Designing a minibinder against Spirulina acyl-CoA thioesterase

The site on this acyl-CoA thioesterase posed a twofold chemical problem. Its strand edge and loops offered backbone groups that needed hydrogen-bond partners, while aromatic and aliphatic side chains lay among charged ones. A binder had to displace water from the nonpolar surface without stranding the polar groups.

Target sequence: MTQLFRYTCTVPLGATDAAGVIYFARLFDLCHAAYEAAFAAAGLSLRQWFESGAIALPIVHCDAQFKQPIRWCDRLQIDLHTDTLSPTAFQLRYTLYTLDPEPVLAAIATTKHVSIDPTRRQRAPLPPECIAYLSCGLPSDTDSAS

Starting binder, 72 residues: GRPELVLEYERDEETNDNTISIYFDDDDDDEAVPPDIFEALKYAPPVPSYSTESEEEMQERANELADEYNNR

The predicted pose of the binder on its target:
Amino acid sequence: MTQLFRYTCTVPLGATDAAGVIYFARLFDLCHAAYEAAFAAAGLSLRQWFESGAIALPIVHCDAQFKQPIRWCDRLQIDLHTDTLSPTAFQLRYTLYTLDPEPVLAAIATTKHVSIDPTRRQRAPLPPECIAYLSCGLPSDTDSAS
Amino acid sequence: GRPELVLEYERDEETNDNTISIYFDDDDDDEAVPPDIFEALKYAPPVPSYSTESEEEMQERANELADEYNNR
């Protein structure tokens, strides 16, 4: 739906089995890194929210569909999109391409996040700035440093 | 009771795509906020994203991983 971010990384050896193919759980490590990078680029600090106790965003469902092997040293592009959004939850979609020698769709993954007040252990509204980003995205050259 | 982690493996026979889904099942529980799946993945042993084993064998391995988490 809404494109949020494009993340590039290289598959590390430690994420792969004896044949050099990524483990399914380690795919989510890469997806989570893309999610973290996207929020950071938008000026949203996941760590500050968690450390202040204002809000937690646990993942309550995830899936991955593997279409082609992802191997040690592959250069990956991860395109991040908002799939669904509500006042207290959102779902992200990750589209993963291996880039060399030419781009190939290798996997599609999804994570569902819910917004929780960690003190009360209850659903809580997402921060307004989080909703704004997830709804609209941001230009890639937006300068928020100052 | 607390929610139990479920891992489901499915292979599409036409495309040969492998799908792995992870969620918490709380059918017989109070409406509690479930734990974070990303934290649960830290405790799971590595499971290949590809295998020549049958879908049934891969699901059995996924069940063993879920059991390790659910019984700790």

All structures and binding changes here were computed, not measured. Target residues are always labelled as such, and all others belong to the binder.

Initially, the binder's second strand paired with the target, with Asn18, Ile20 and Ile22 making backbone hydrogen bonds to target Phe66, Ala64 and Cys62. The first helix and its flanking loops supplied further contacts. Each design was built on the best so far, called the baseline.

Design 1. In simulations of the complex, the P45E variant was predicted to bind more favorably than the starting binder. This loop proline had no steady contact, whereas glutamate grazed target Tyr23, Ala25 and Arg26. Attraction to the arginine or a freer backbone may have helped. P45E entered the baseline.

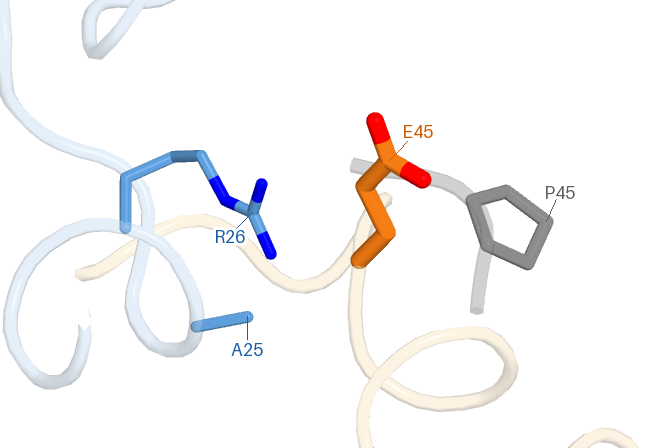
P45E beside target Ala25 and Arg26, with the old side chain gray, the new one orange and target residues blue. The close-ups each come from a single predicted structure, whose polar contacts are dashed; the text counts only contacts that most of the models share.

Design 2. Binding with Y23S was predicted to worsen. Serine still touched target His61 from the second strand, but presumably offered less packing surface than a ring. Farther away, Tyr50 lost contacts with target Phe66 and Gln68.

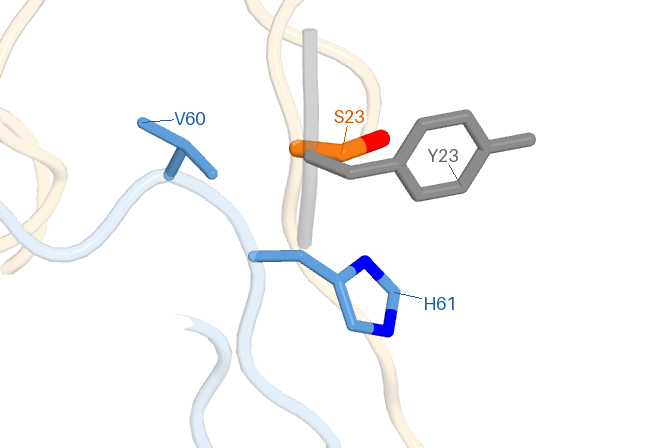
Y23S with target Val60 and His61.

Design 3. I22V+Y50E was expected to leave the binder less able to bind. Valine preserved the strand contacts with target Phe24 and Cys62. Loop residue Tyr50 had lain against target Phe66, Gln68 and Pro69 and hydrogen-bonded to the backbone there, but glutamate reached only the proline. Lost aromatic packing was a plausible cause, though neither substitution was tested alone.

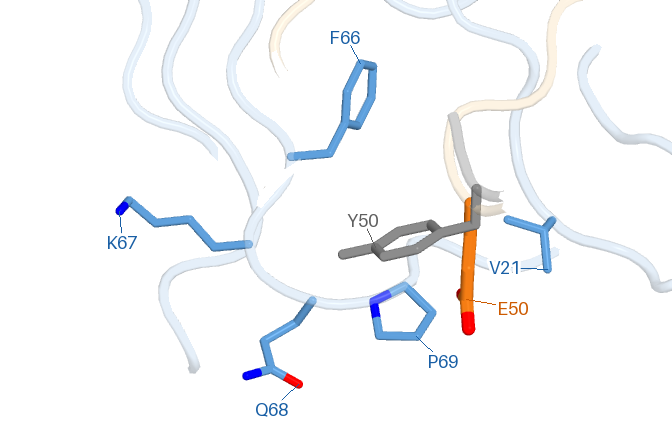
Y50E with target Val21 and Phe66 through Pro69.

Design 4. With T19K+V47A, affinity was expected to decrease. Lys19 gained strand packing against target Gln65. In the loop, Ala47 still touched target Phe24 but lacked valine's backbone hydrogen bond to it, suggesting that the branched side chain had helped seat the loop.

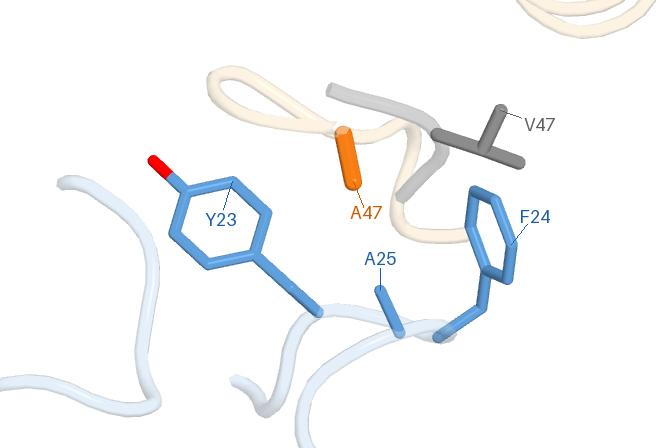
V47A with target Tyr23, Phe24 and Ala25.

Design 5. In simulations, V33A+D36M was predicted to bind as favorably as the baseline, and it was not adopted. Ala33 kept contact with target Ile116 and Arg121 but lost target Gln122, while Met36 only brushed target Pro58, where aspartate had packed. These loop side chains seemed tolerant of change.

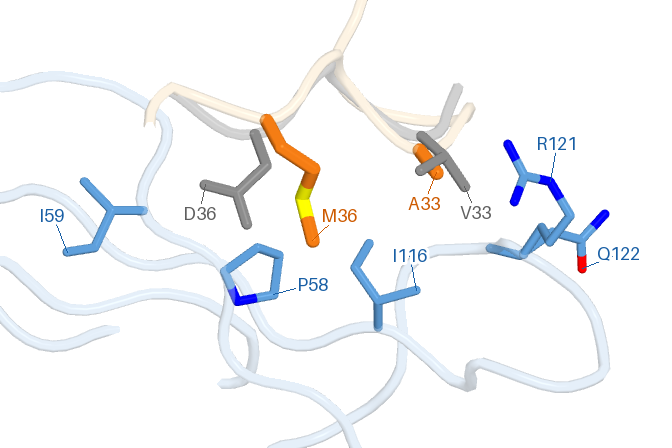
V33A+D36M with target Pro58, Ile59, Ile116, Arg121 and Gln122.

Design 6. Predicted binding with I22F+Y50W worsened. Phe22 retained isoleucine's contacts. Tryptophan spread across target Phe66 through Pro69 but made neither of tyrosine's hydrogen bonds. The missing hydroxyl, or crowding at position 22, may have outweighed the broader packing.

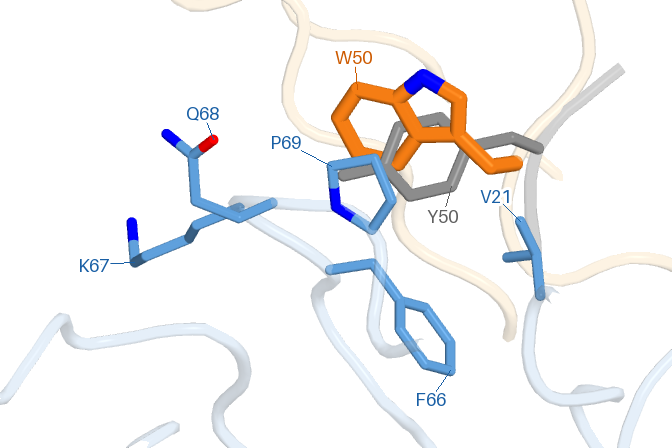
Y50W with target Val21 and Phe66 through Pro69.

Design 7. F24L+Y50L was predicted to make the binder less able to bind. Strand position 24 skimmed target Val60 with either side chain, whereas Leu50 kept none of tyrosine's steady contacts. Hydrophobicity alone seemed insufficient at position 50.

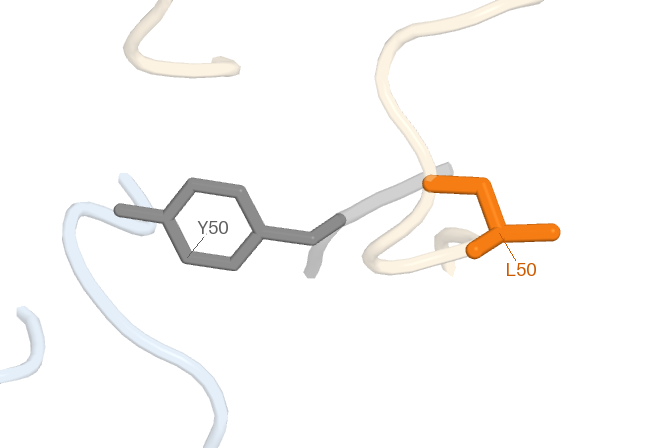
Y50L, with the old binder laid onto the new pose and no target residue close enough to draw.

Design 8. With P46F+Y50N, computed affinity decreased. Phe46, like proline, only grazed target Tyr23. Asn50 gave up tyrosine's contacts for a faint one with target Asp17, and Val47 and Ser49 each lost a backbone hydrogen bond, suggesting a loosened loop.

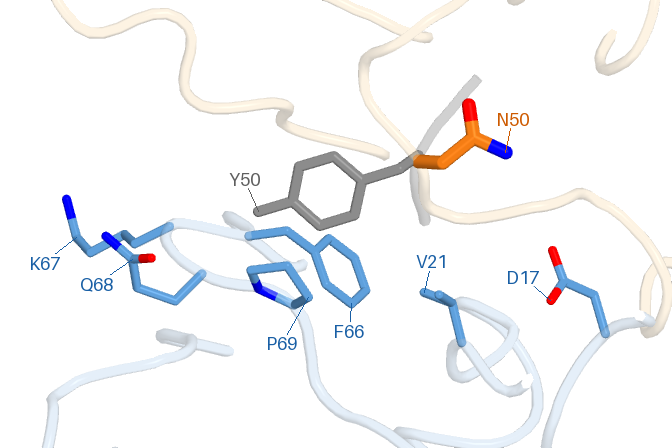
Y50N with target Asp17, Val21 and Phe66 through Pro69.

Design 9. In the modelled complex, P35E+P46Y was predicted to bind more favorably, and it became the baseline. Tyr46 packed against target Tyr23, which proline had merely brushed, while position 35 stayed at the fringe of target Ile59 and Val60. The new packing may have helped, but so might releasing two loops from proline's constraints.

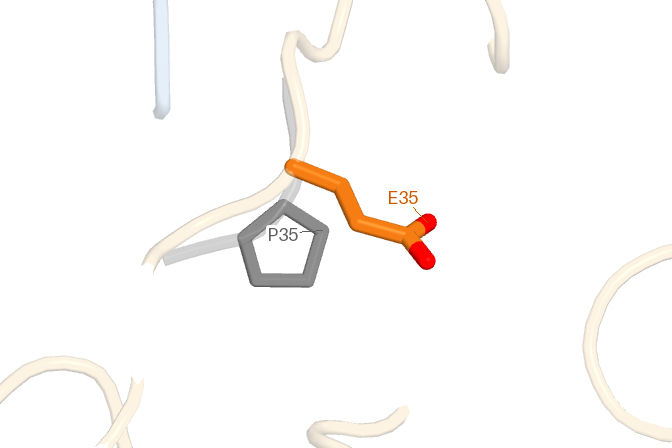
P35E, with no target residue near enough to draw.

Design 10. Binding with N18Q+Y23F was computed to worsen. Gln18 kept the backbone bond to target Phe66, and Phe23 stayed against target His61, so the local contacts did not explain the result. Elsewhere, Tyr50 lost contacts with target Phe66 and Lys67.

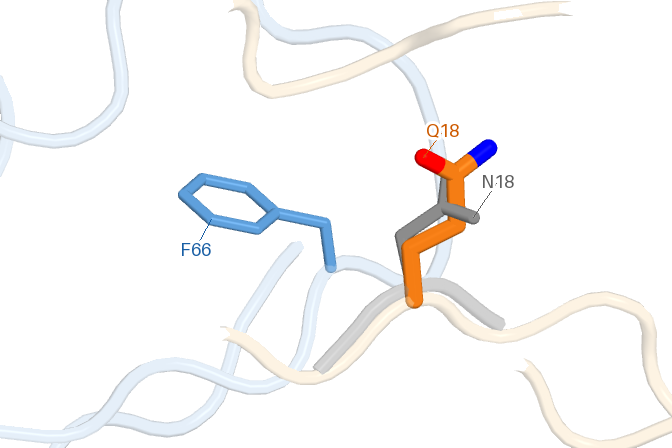
N18Q with target Phe66.

Design 11. V47A+S51F was expected to leave the binder far less able to bind. Ala47 kept the backbone bond to target Phe24 but lost valine's packing, and Tyr50 again shed contacts. Position 51 had no steady contact before or after, making the smaller side chain at 47 the likelier cause.

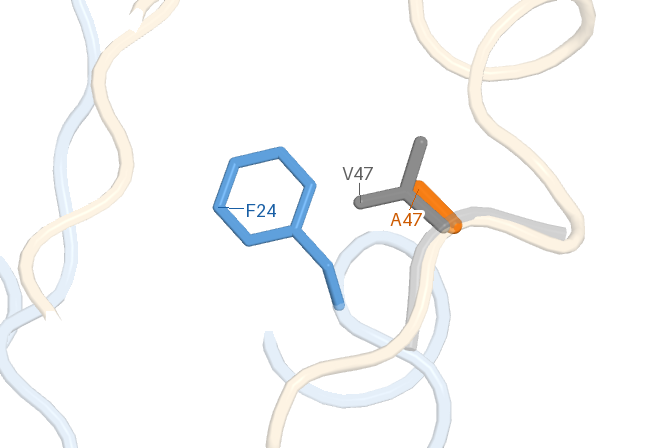
V47A with target Phe24.

Design 12. With N18T+P34Y, predicted affinity stayed put, and so did the baseline. Thr18 preserved the backbone bond to target Phe66. In the loop, Tyr34 kept proline's contact with target Ile116 and exchanged target Val60 for target Val114, perhaps an even trade of nonpolar surface.

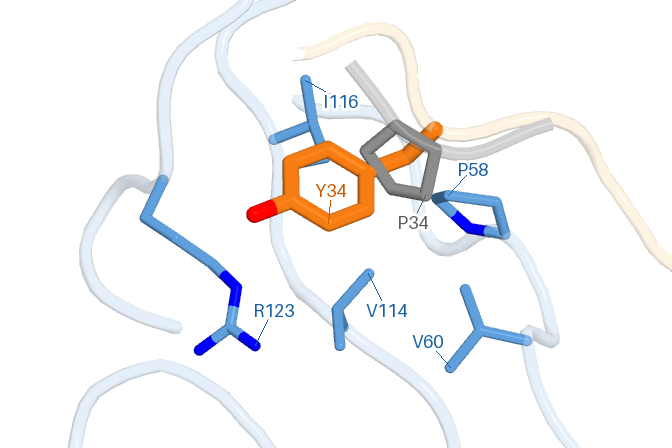
P34Y with target Pro58, Val60, Val114, Ile116 and Arg123.

Design 13. In simulations, P34Y+V47A was predicted to bind far less favorably than the baseline. Tyr34 packed only against target Ile116. Ala47 lost both its packing and its hydrogen bond with target Phe24, meeting target Tyr23 instead, and neighboring Tyr46 and Ser49 lost contacts too. Since P34Y had been tolerated in design 12, V47A was probably responsible.

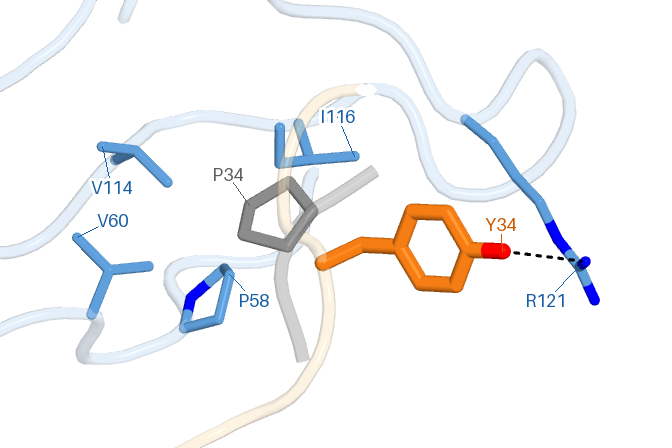
P34Y with target Pro58, Val60, Val114, Ile116 and Arg121.

Design 14. Modelled binding with N18T alone held, leaving the baseline unchanged. The bond to target Phe66 used backbone atoms, which threonine supplied equally well. Tyr50 lost its contacts with that residue at no evident cost, so that loss alone was unlikely to explain design 10.

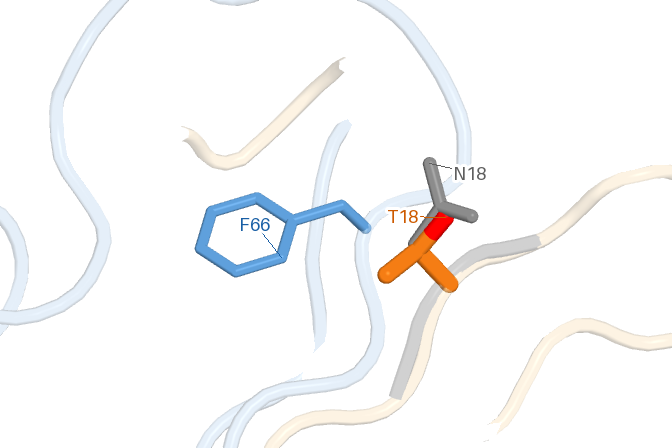
N18T with target Phe66.

Design 15. I22F+E45Y was predicted to leave the binder far less able to bind. Phe22 kept the contacts with target Phe24 and Cys62, and Tyr45 packed against target Arg26, which glutamate had only grazed. The contacts gave no clear explanation, though strand crowding or the lost negative charge could have contributed.

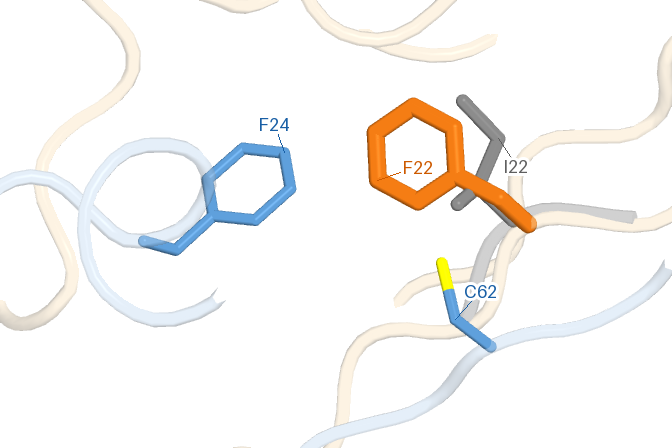
I22F with target Phe24 and Cys62.

Design 16. With S21T+Y50P, affinity was expected to fall sharply. Thr21 gained strand packing against target His61 and Asp63. Pro50 touched only target Phe66, forfeiting tyrosine's wider packing and its hydrogen bonds to the backbone of target Phe66, Lys67 and Gln68. Those losses probably dominated.

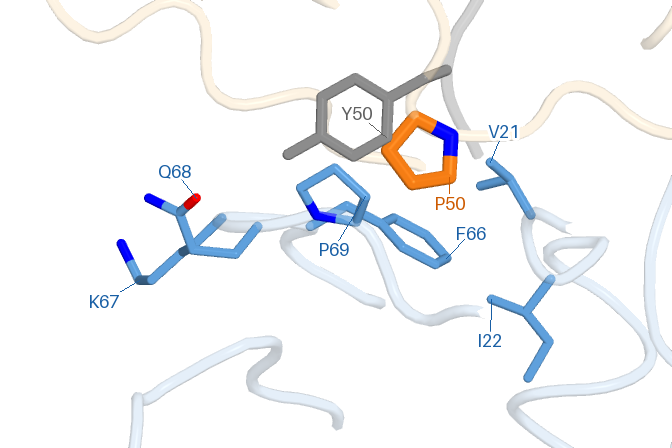
Y50P with target Val21, Ile22 and Phe66 through Pro69.

Design 17. In simulations, I22N+V33Y was computed to bind far less favorably. Ile22 had rested against target Phe24 and Cys62, and Val33 against target Arg121, but the variant could not be placed reliably, so its contacts were unknown. One possible cause was the cost of burying a polar amide against nonpolar surface.

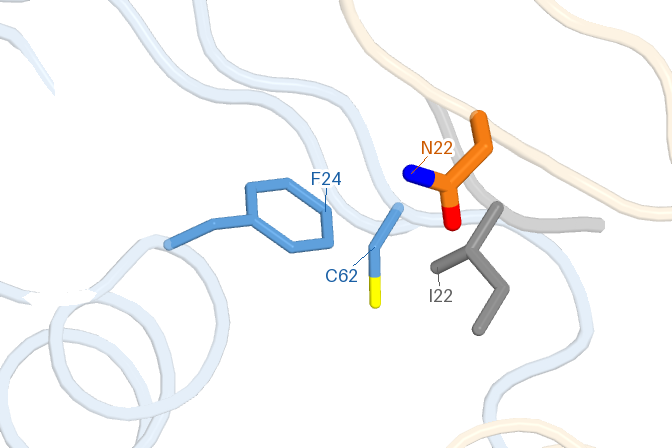
I22N with target Phe24 and Cys62, the variant laid onto the earlier design's pose.

Design 18. Binding with F38S+Y46D was predicted to improve, and both substitutions were kept. In the first helix, Ser38 gave up phenylalanine's packing against target Phe28, His32 and Ile59, while Asp46 only brushed target Tyr23. These losses did not explain the gain, but they showed that the two rings were dispensable together.

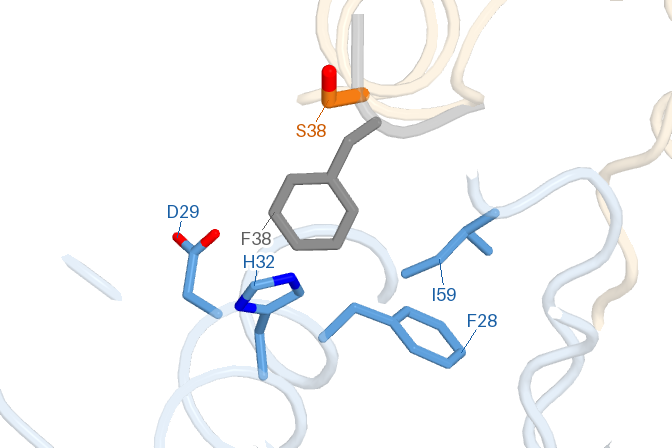
F38S with target Phe28, Asp29, His32 and Ile59.

Design 19. I20M+S21K was expected to leave the binder less able to bind. Lys21 packed against target Asp63, which serine had only skimmed. Met20 kept its backbone bond to target Ala64 and its contact with target Phe24, but lost target Phe66. Branched isoleucine may have bridged the two rings better.

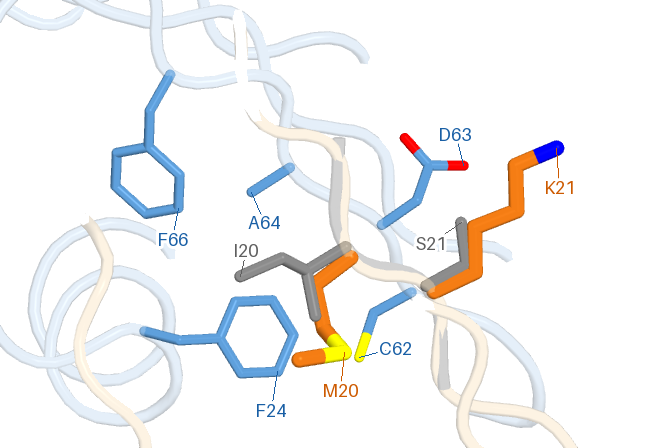
I20M+S21K with target Phe24, Cys62, Asp63, Ala64 and Phe66.

The best overall was design 18, which carried P35E+F38S+P45E+P46D relative to the start. It was predicted to bind far better than the starting binder, with a confidently modelled interface.

Final sequence: GRPELVLEYERDEETNDNTISIYFDDDDDDEAVPEDISEALKYAEDVPSYSTESEEEMQERANELADEYNNR

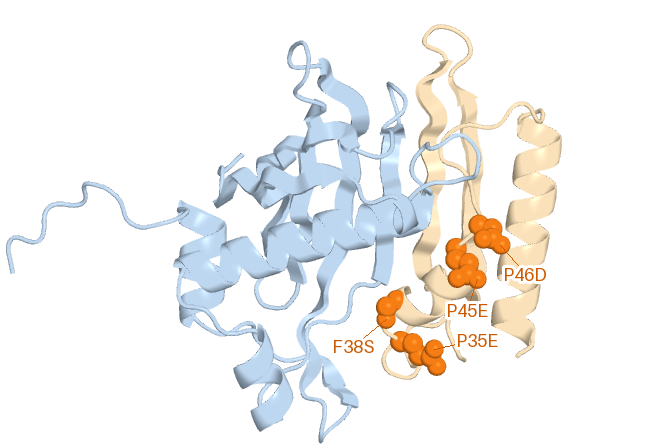
The final complex, with the target pale blue, the binder pale orange and side chains that differ from the start as orange spheres.

The predictions favored a binder that paired its backbone with the strand from target Val60 to Phe66, supported by Ile37 against target Ile59 and a salt bridge from Asp17 to target Lys67. They favored branched hydrophobic side chains at positions 20, 22 and 47, gathered around target Phe24. Tyrosine was preferred at 23, against target His61, and at 50, where it combined ring packing with hydrogen bonds to the target backbone. Glutamate suited position 45, near target Arg26, and small or acidic residues were accommodated at 35, 38 and 46.

The predictions disfavored designs that shrank Val47 or replaced Ile20, Ile22, Tyr23 or Tyr50, although most of that evidence came from paired substitutions. Added aromatic bulk brought no dependable gain, so the favored binder kept its fitted hydrophobic contacts and became more polar around them.